Interviewer: The target is a carbohydrate-binding protein from Clostridia: MFRLPTAQRRIEKRQTAQIDHGISITPMPITMNEEVTITYDGHLAQNNAQAVYLHVGSGDVRSWENVQDIQMEKVNDAWVANIVPTDSRLNFCFHDGANNWDNNYNLNWSVTVHNGRQI

The starting nanobody, numbered sequentially along its chain, is: QVQLQESGGGLVQAGGSLRLSCAASGRTSRIRSIGWFRQAPGKEREFVATVLLSTGVIVYADFVKGRFTLSRDNAKNMVYLQMNSLKPEDTAVYYCGAKEGITGFTKAERYDYWGQGTQVTVSS

The predicted pose of the binder on its target:
């Protein structure tokens, strides 16, 4: 069954959120099973990293689940990824694939993912 | 299953403007991004700009530097590229591309559908 991009019309009215130095999320709030765009221009980008990966997981901020590395795409001086969250929380940070990390002084970043159909 | 047709190319003097159009038809509901690439003789197809349709985020290549603006008309299934302050190095065939996947939106090899291209020639 085709799923129409239901967020497309809503997102024209929803906002990008700046959640820290060099990180933008579109849209906020994040809805489970709908696409979200993450833009990064923090210190890895400022130091001319040849690649940036979004290191992302779900679950408890101290015990991540389903951890993935998603290669971001360089656009101007920023890096961009489009993802589909499938759980109630995104925990994330960034690295360049060469063991350099931007992880918020080991605190990382964490945002709530909403149920979409709110029960 | 998706057809793309570009128009609006032509010859223009440096500093001038052109507006390219891309008409999309067919089974467009699975398309996740539509954008523009260009190809000069002897070079590979180069990313120019694209829109991530589900989030509305528009991304541009470095060389655009605010000179080009991508826009869309969803009612008409049209995507536009307004090109201002054109330079001779912008001379190329411009292609509209569309892709179904959510990653690789700046990579020509990840696009599934292409138009025939429209020539843009910028004279000094």
């Amino acid at each position: 069954m085709f799923r129409l991009p239901t967020a497309q019309r809503r997102i024209e009215k929803r906002q990008t959120a700046q959640i820290d130095h060099g990180i933008s999320i579109t849209p906020m709030p994040i809805t489970m099973n709908e696409e979200v765009t993450i833009t990064y221009d923090g210190h890895l980008a400022q130091n001319n990293a040849q690649a940036v990966y979004l290191h992302v997981g779900s679950g408890d901020v101290r015990s991540w689940e389903n951890v993935q590395d998603i290669q971001m795409e360089k656009v101007n001086d920023a890096w961009v990824a489009n993802i589909v969250p499938t759980d109630s929380r995104l925990n994330f940070c960034f690295h360049d694939g060469a063991n350099n990390w931007d992880n918020n002084y080991n605190l990382n970043w964490s945002v709530t993912v909403h149920n979409g159909r709110q029960i | 299953q998706v057809q793309l047709q570009e128009s609006g190319g032509g010859l223009v003097q440096a500093g001038g403007s052109l507006r390219l159009s891309c008409a999309a038809s067919g089974r467009t509901s699975r398309i996740r991004s539509i954008g523009w690439f260009r190809q000069a003789p002897g070079k590979e197809r180069e990313f120019v700009a694209t829109v991530l349709l589900s989030t509305g985020v528009i991304v541009y290549a470095d060389f655009v530097k605010g000179r080009f603006t991508l826009s869309r008309d969803n009612a008409k299934n049209m995507v536009y590229l307004q090109m201002n302050s054109l330079k001779p190095e912008d001379t190329a065939v411009y292609y509209c591309g569309a892709k179904e996947g959510i990653t690789g939106f700046t990579k020509a090899e990840r696009y599934d559908y292409w138009g025939q291209g429209t020539q843009v020639t910028v004279s000094s």

Designer: All structures and binding effects here are computed estimates, and none has been tested experimentally.

Interviewer: What does I102->L do in the nanobody's CDR3?

Designer: Predicted affinity increases greatly. Isoleucine lies against the target's E35 and I83, and leucine also reaches N82 and V84. Branching farther from the backbone probably suits this partly hydrophobic patch. The binder's N74 and N77 also gain contacts near the target's N-terminus. This design becomes the parent sequence.

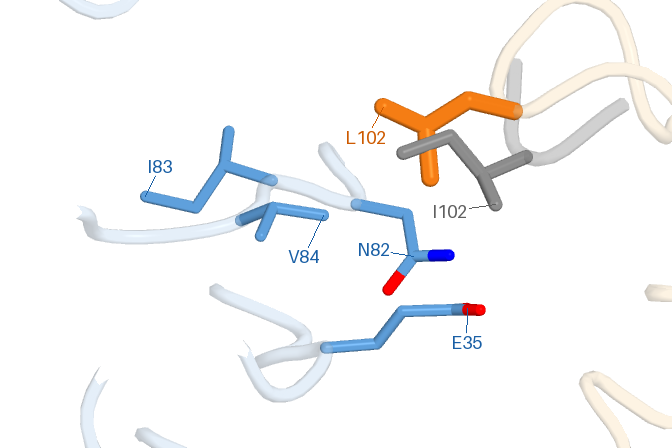
I102->L is shown with the old side chain in gray, the new one in orange, and target residues E35, N82, I83 and V84 in blue. Only one of the repeated predictions is pictured each time, with dashes for its possible hydrogen bonds; the discussion ignores those that don't recur across predictions.

Interviewer: And F105->R, in the same loop?

Designer: Computed binding goes down sharply, so F105 stays. Phenylalanine rests against the target's E73 and V80, and its backbone hydrogen-bonds to E73. Arginine might seem a natural partner for glutamate, but this design has no reliable pose from which to read contacts. Losing the nonpolar ring is a plausible cause.

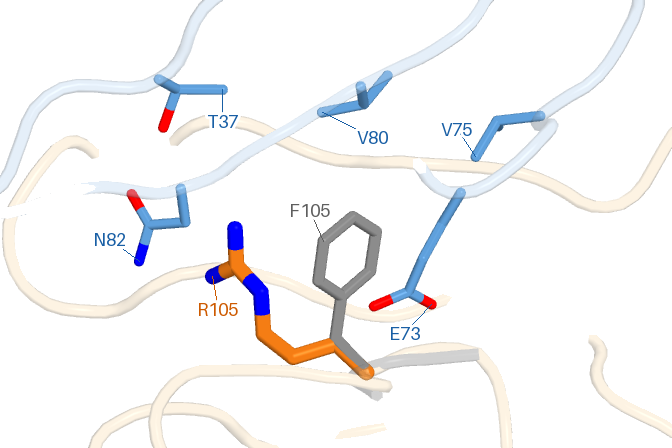
F105->R is laid onto the parent's pose, near target residues E73, V75 and V80.

Interviewer: What about I31->F in CDR1 together with T103->N in CDR3?

Designer: Predicted affinity increases. I31 only grazes the target's R3, whereas F31 meets F2 and makes a backbone hydrogen bond to R3. T103 hardly reaches the target's E73, while N103 settles against N82 and hydrogen-bonds to its backbone. The binder's L102 also gains a backbone bond to N82, and S54 a bond to E35. Either substitution could be responsible, and both join the parent sequence.

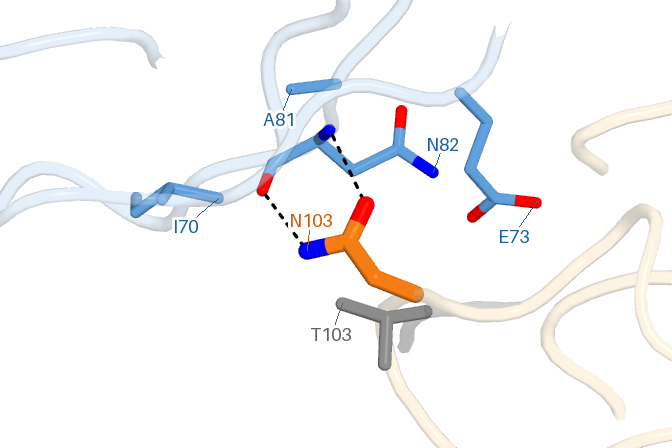
T103->N is shown among target residues I70, E73, A81 and N82.

Interviewer: How does T55->N in CDR2 fare?

Designer: Computed binding goes down. Threonine hydrogen-bonds to the target's T37 and nestles against T26, E35, V36 and T37. Asparagine keeps that bond and adds one to the T26 backbone, but packs only against T26. The extra bond apparently cannot replace threonine's close fit, and T55 remains.

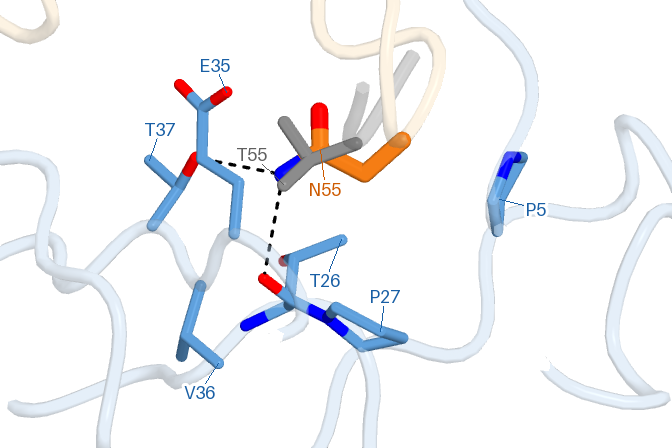
T55->N is shown with target residues T26, E35, V36 and T37.

Interviewer: What happens with G104->S in CDR3?

Designer: Predicted affinity is essentially unchanged. Both residues hydrogen-bond to the target's E73 through their backbone, so the added side chain seems to matter little. The parent sequence keeps glycine.

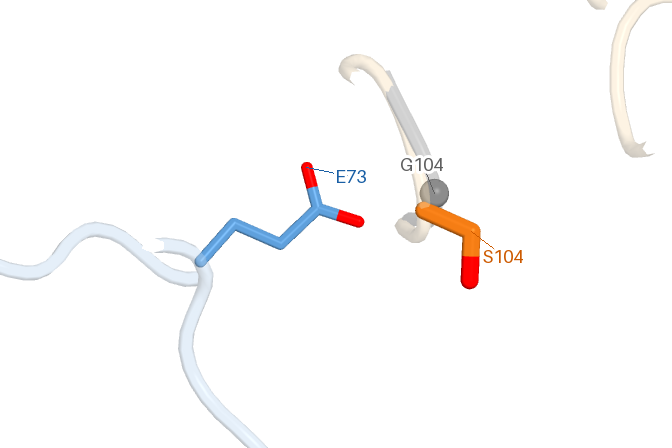
G104->S is shown beside target residue E73.

Interviewer: Suppose S54->K in CDR2 is paired with L102->Y in CDR3?

Designer: There is a large decrease in predicted affinity, and neither is kept. Serine hydrogen-bonds to the target's E35, while lysine merely touches it, forming no salt bridge. Tyrosine retains leucine's contacts with E35 and V84 but loses N82 and I83, including the backbone bond, perhaps because the ring fits poorly. The binder's A24 and T28 also lose their N-terminal target contacts. The two substitutions' effects cannot be separated.

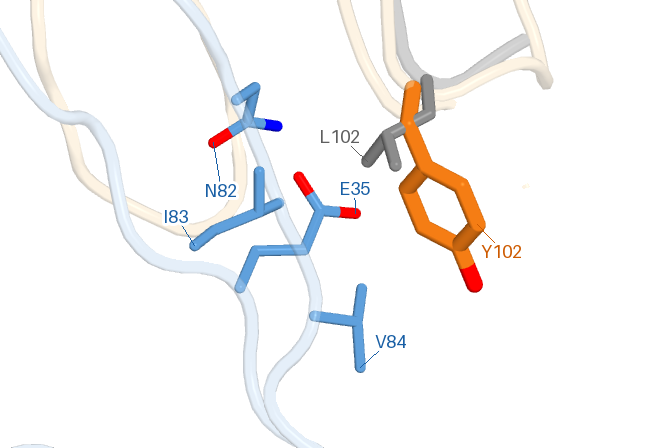
L102->Y is shown with target residues E35, N82, I83 and V84.

Interviewer: What does L52->F do in CDR2?

Designer: Computed binding goes up. In the parent sequence, leucine only brushes the target's T37, V80 and N82, while phenylalanine packs against all three, probably filling spare room over these strands. The binder's T55 also gains contact with the target's P27, and F105 with V75. Although A24 and T28 lose their hold on the target's N-terminus, F52 is carried forward.

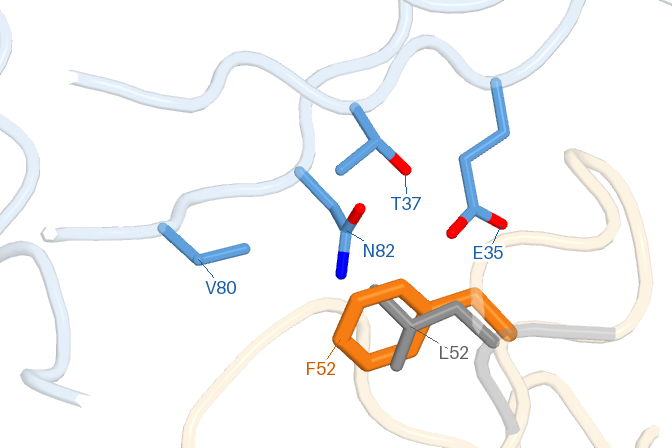
L52->F is shown with target residues T37, V80 and N82.

Interviewer: And R32->N in CDR1 with F52->Y in CDR2?

Designer: Predicted affinity decreases steeply, so the parent sequence stands. Arginine's salt bridge with the target's E35 gives way to a hydrogen bond from neutral asparagine. Tyrosine adds a hydrogen bond to N82 but loses V80, and the binder's T55 no longer packs against P27 or T37. The lost charge pairing, the altered packing or both could explain it.

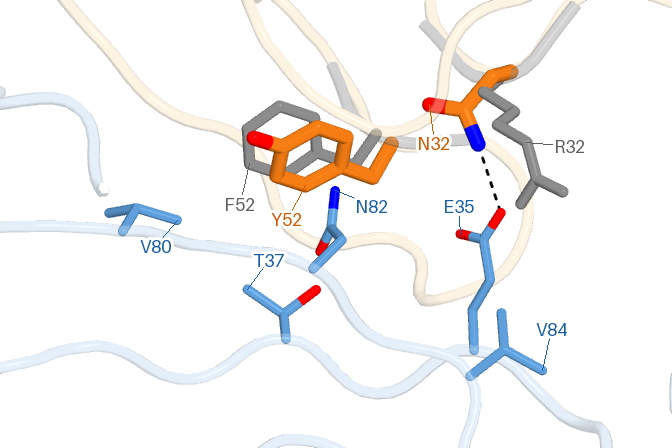
F52->Y and R32->N are shown with target residues E35, T37, V80 and N82.

Interviewer: How about N103->F in CDR3?

Designer: Computed binding holds about level. Asparagine's contact and hydrogen bond with the target's N82 disappear, as does the backbone bond from the binder's L102. Phenylalanine leans on the target's I70 instead, and the N-terminal contacts of A24 and T28 return. Gains may offset losses here, and N103 stays.

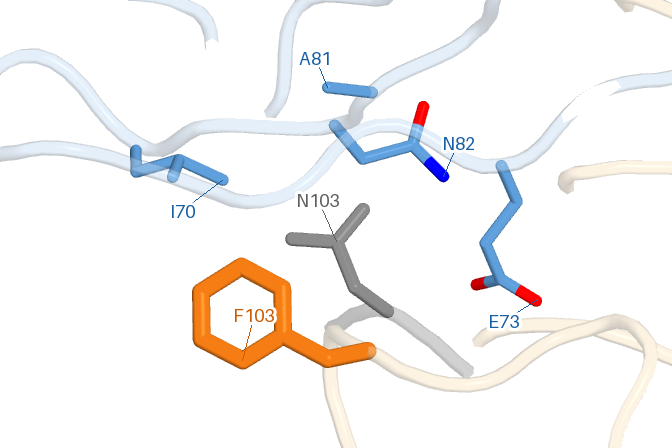
N103->F is shown with target residues I70 and N82.

Interviewer: What comes of F105->Y in CDR3?

Designer: Predicted affinity decreases, and phenylalanine is retained. Tyrosine keeps the backbone bond and packing with the target's E73 but loses V75 and V80. Its hydroxyl may be unwelcome beside those valines. Together with the arginine result, this suggests a preference for a nonpolar side chain.

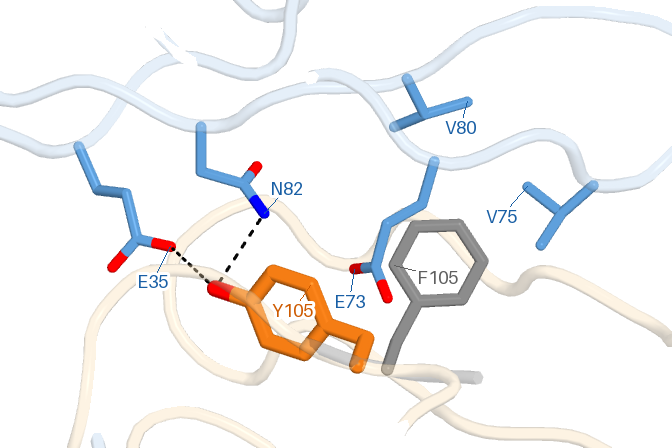
F105->Y is shown with target residues E73, V75 and V80.

Interviewer: What about L53->I in CDR2?

Designer: Computed binding barely moves, so L53 stays. Leucine has no consistent target contact, while isoleucine touches the target's F2, as do the binder's A24, T28 and F31 in this design. Framework residue D62 loses its bond to the backbone of the target's N76. Contacts with F2 come and go between designs without tracking the outcome, so they seem a poor guide.

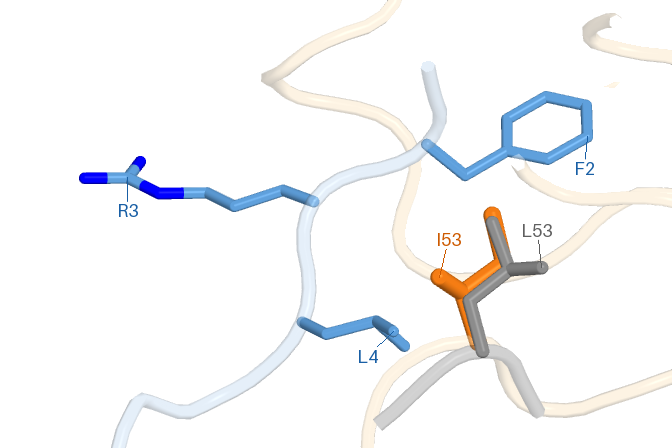
L53->I is shown near target residues F2, R3 and L4.

Interviewer: What if R32->P in CDR1 accompanies V59->H in CDR2?

Designer: Computed binding goes down a long way, and both are dropped. Proline scarcely reaches the target's E35, so the salt bridge is gone. Histidine keeps valine's contact with V75 and adds V80, but the binder's F52 loses T37 and V80, possibly through crowding. New hydrogen bonds from the binder's S54 and N103 do not make up the difference. Both designs that replace R32 fare poorly, though each carries a second substitution.

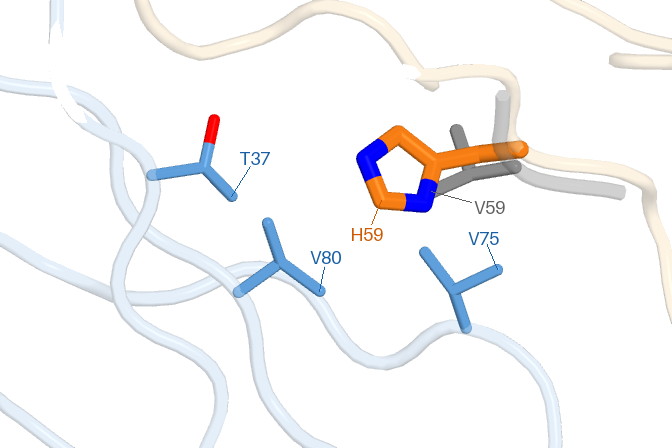
V59->H is shown with target residues T37, V75 and V80.

Interviewer: And T106->S in CDR3?

Designer: Predicted affinity stays much the same. Serine preserves both the backbone and side-chain hydrogen bonds to the target's E73, giving up only threonine's packing against it. The methyl group therefore looks dispensable, though the parent sequence keeps T106.

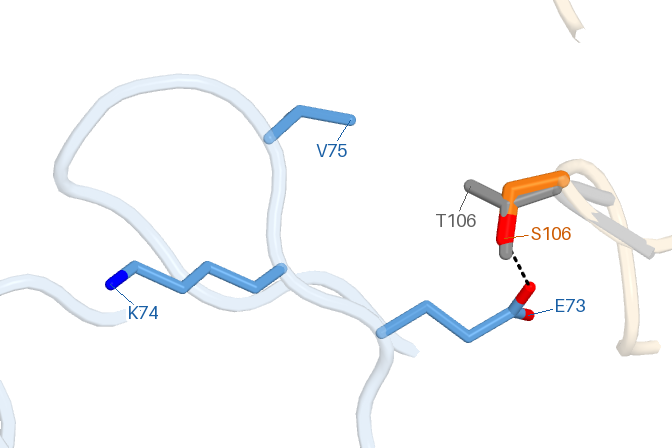
T106->S is shown with target residues E73, K74 and V75.

Interviewer: How does F52->M in CDR2 fare alongside L102->K in CDR3?

Designer: The decrease in predicted affinity is large, and neither is adopted. Methionine only skims the target's T37, V80 and N82, where phenylalanine sits snugly. Lysine keeps the backbone bond to N82 and contacts with I83 and V84, but loses leucine's packing against E35 and N82. It also brings a charge near hydrophobic residues. Either substitution could account for the drop.

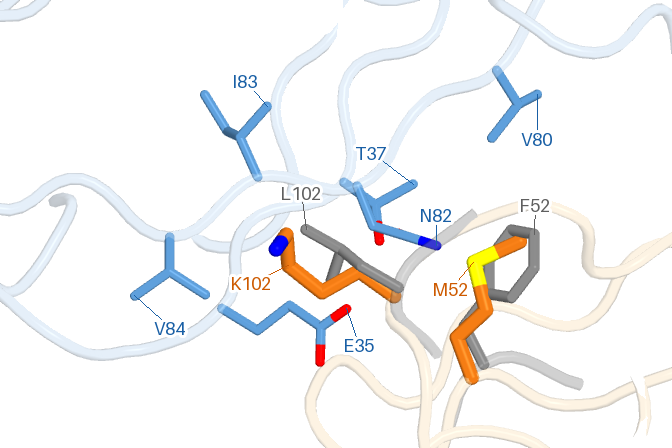
F52->M and L102->K are shown with target residues E35, T37, V80, N82, I83 and V84.

Interviewer: What does S54->H do in CDR2?

Designer: Computed binding shows no real change, and serine stays. In the parent sequence, S54 touches the target's E35 and makes a backbone hydrogen bond to R14. Histidine keeps the E35 contact and trades the R14 bond for one to E35, which looks like an even exchange.

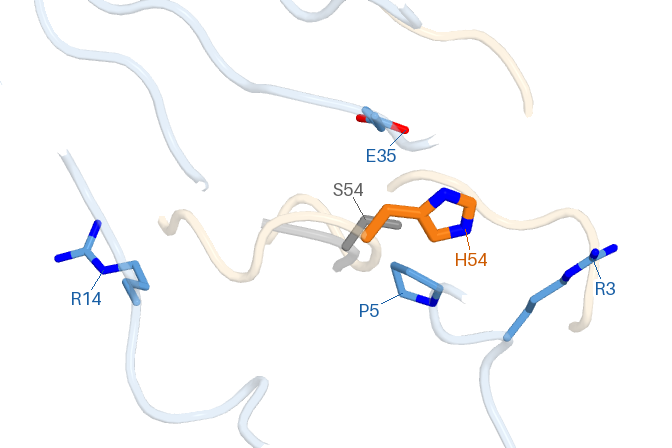
S54->H is shown with target residues R14 and E35.

Interviewer: Which design comes out best overall?

Designer: The one carrying I31->F, L52->F, I102->L and T103->N. Its predicted affinity is far above that of the starting nanobody, and its interface is modeled with confidence: QVQLQESGGGLVQAGGSLRLSCAASGRTSRFRSIGWFRQAPGKEREFVATVFLSTGVIVYADFVKGRFTLSRDNAKNMVYLQMNSLKPEDTAVYYCGAKEGLNGFTKAERYDYWGQGTQVTVSS

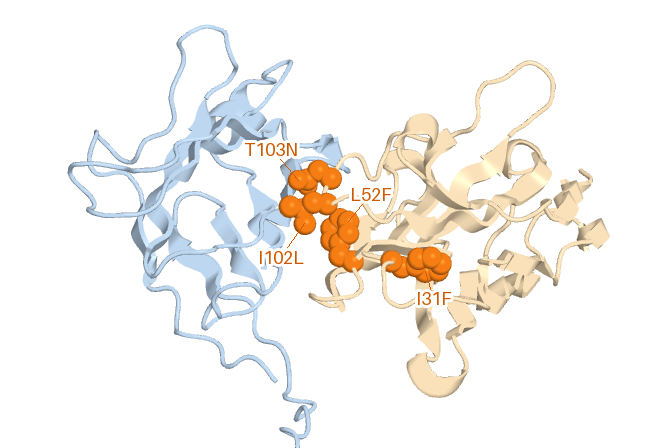
The whole final complex shows the target in pale blue, the binder in pale orange, and the side chains that differ from the start as orange spheres.

Interviewer: What does this target want from a binder?

Designer: The predictions favor well-fitted nonpolar side chains: leucine at binder position 102 against the target's N82, I83 and V84, phenylalanine at 52 over T37, V80 and N82, and phenylalanine at 105 against V75 and V80. Compact threonine at 55 both packs and hydrogen-bonds with the target's T37.

Two target glutamates appear to anchor the polar contacts. E35 pairs with the binder's R32, while E73 bonds to the backbone of binder residues 104 to 106 and to a small hydroxyl side chain at 106. The binder's V57, V59 and D62 add contacts that are never tested alone. Binder positions 53, 54, 103, 104 and 106 each tolerate an alternative.

The predictions argue against arginine or tyrosine at 105, and against trading close packing for an extra hydrogen bond at 55. Less certainly, since the evidence comes from paired substitutions, they discourage replacing R32, or putting tyrosine or methionine at 52 and tyrosine or lysine at 102.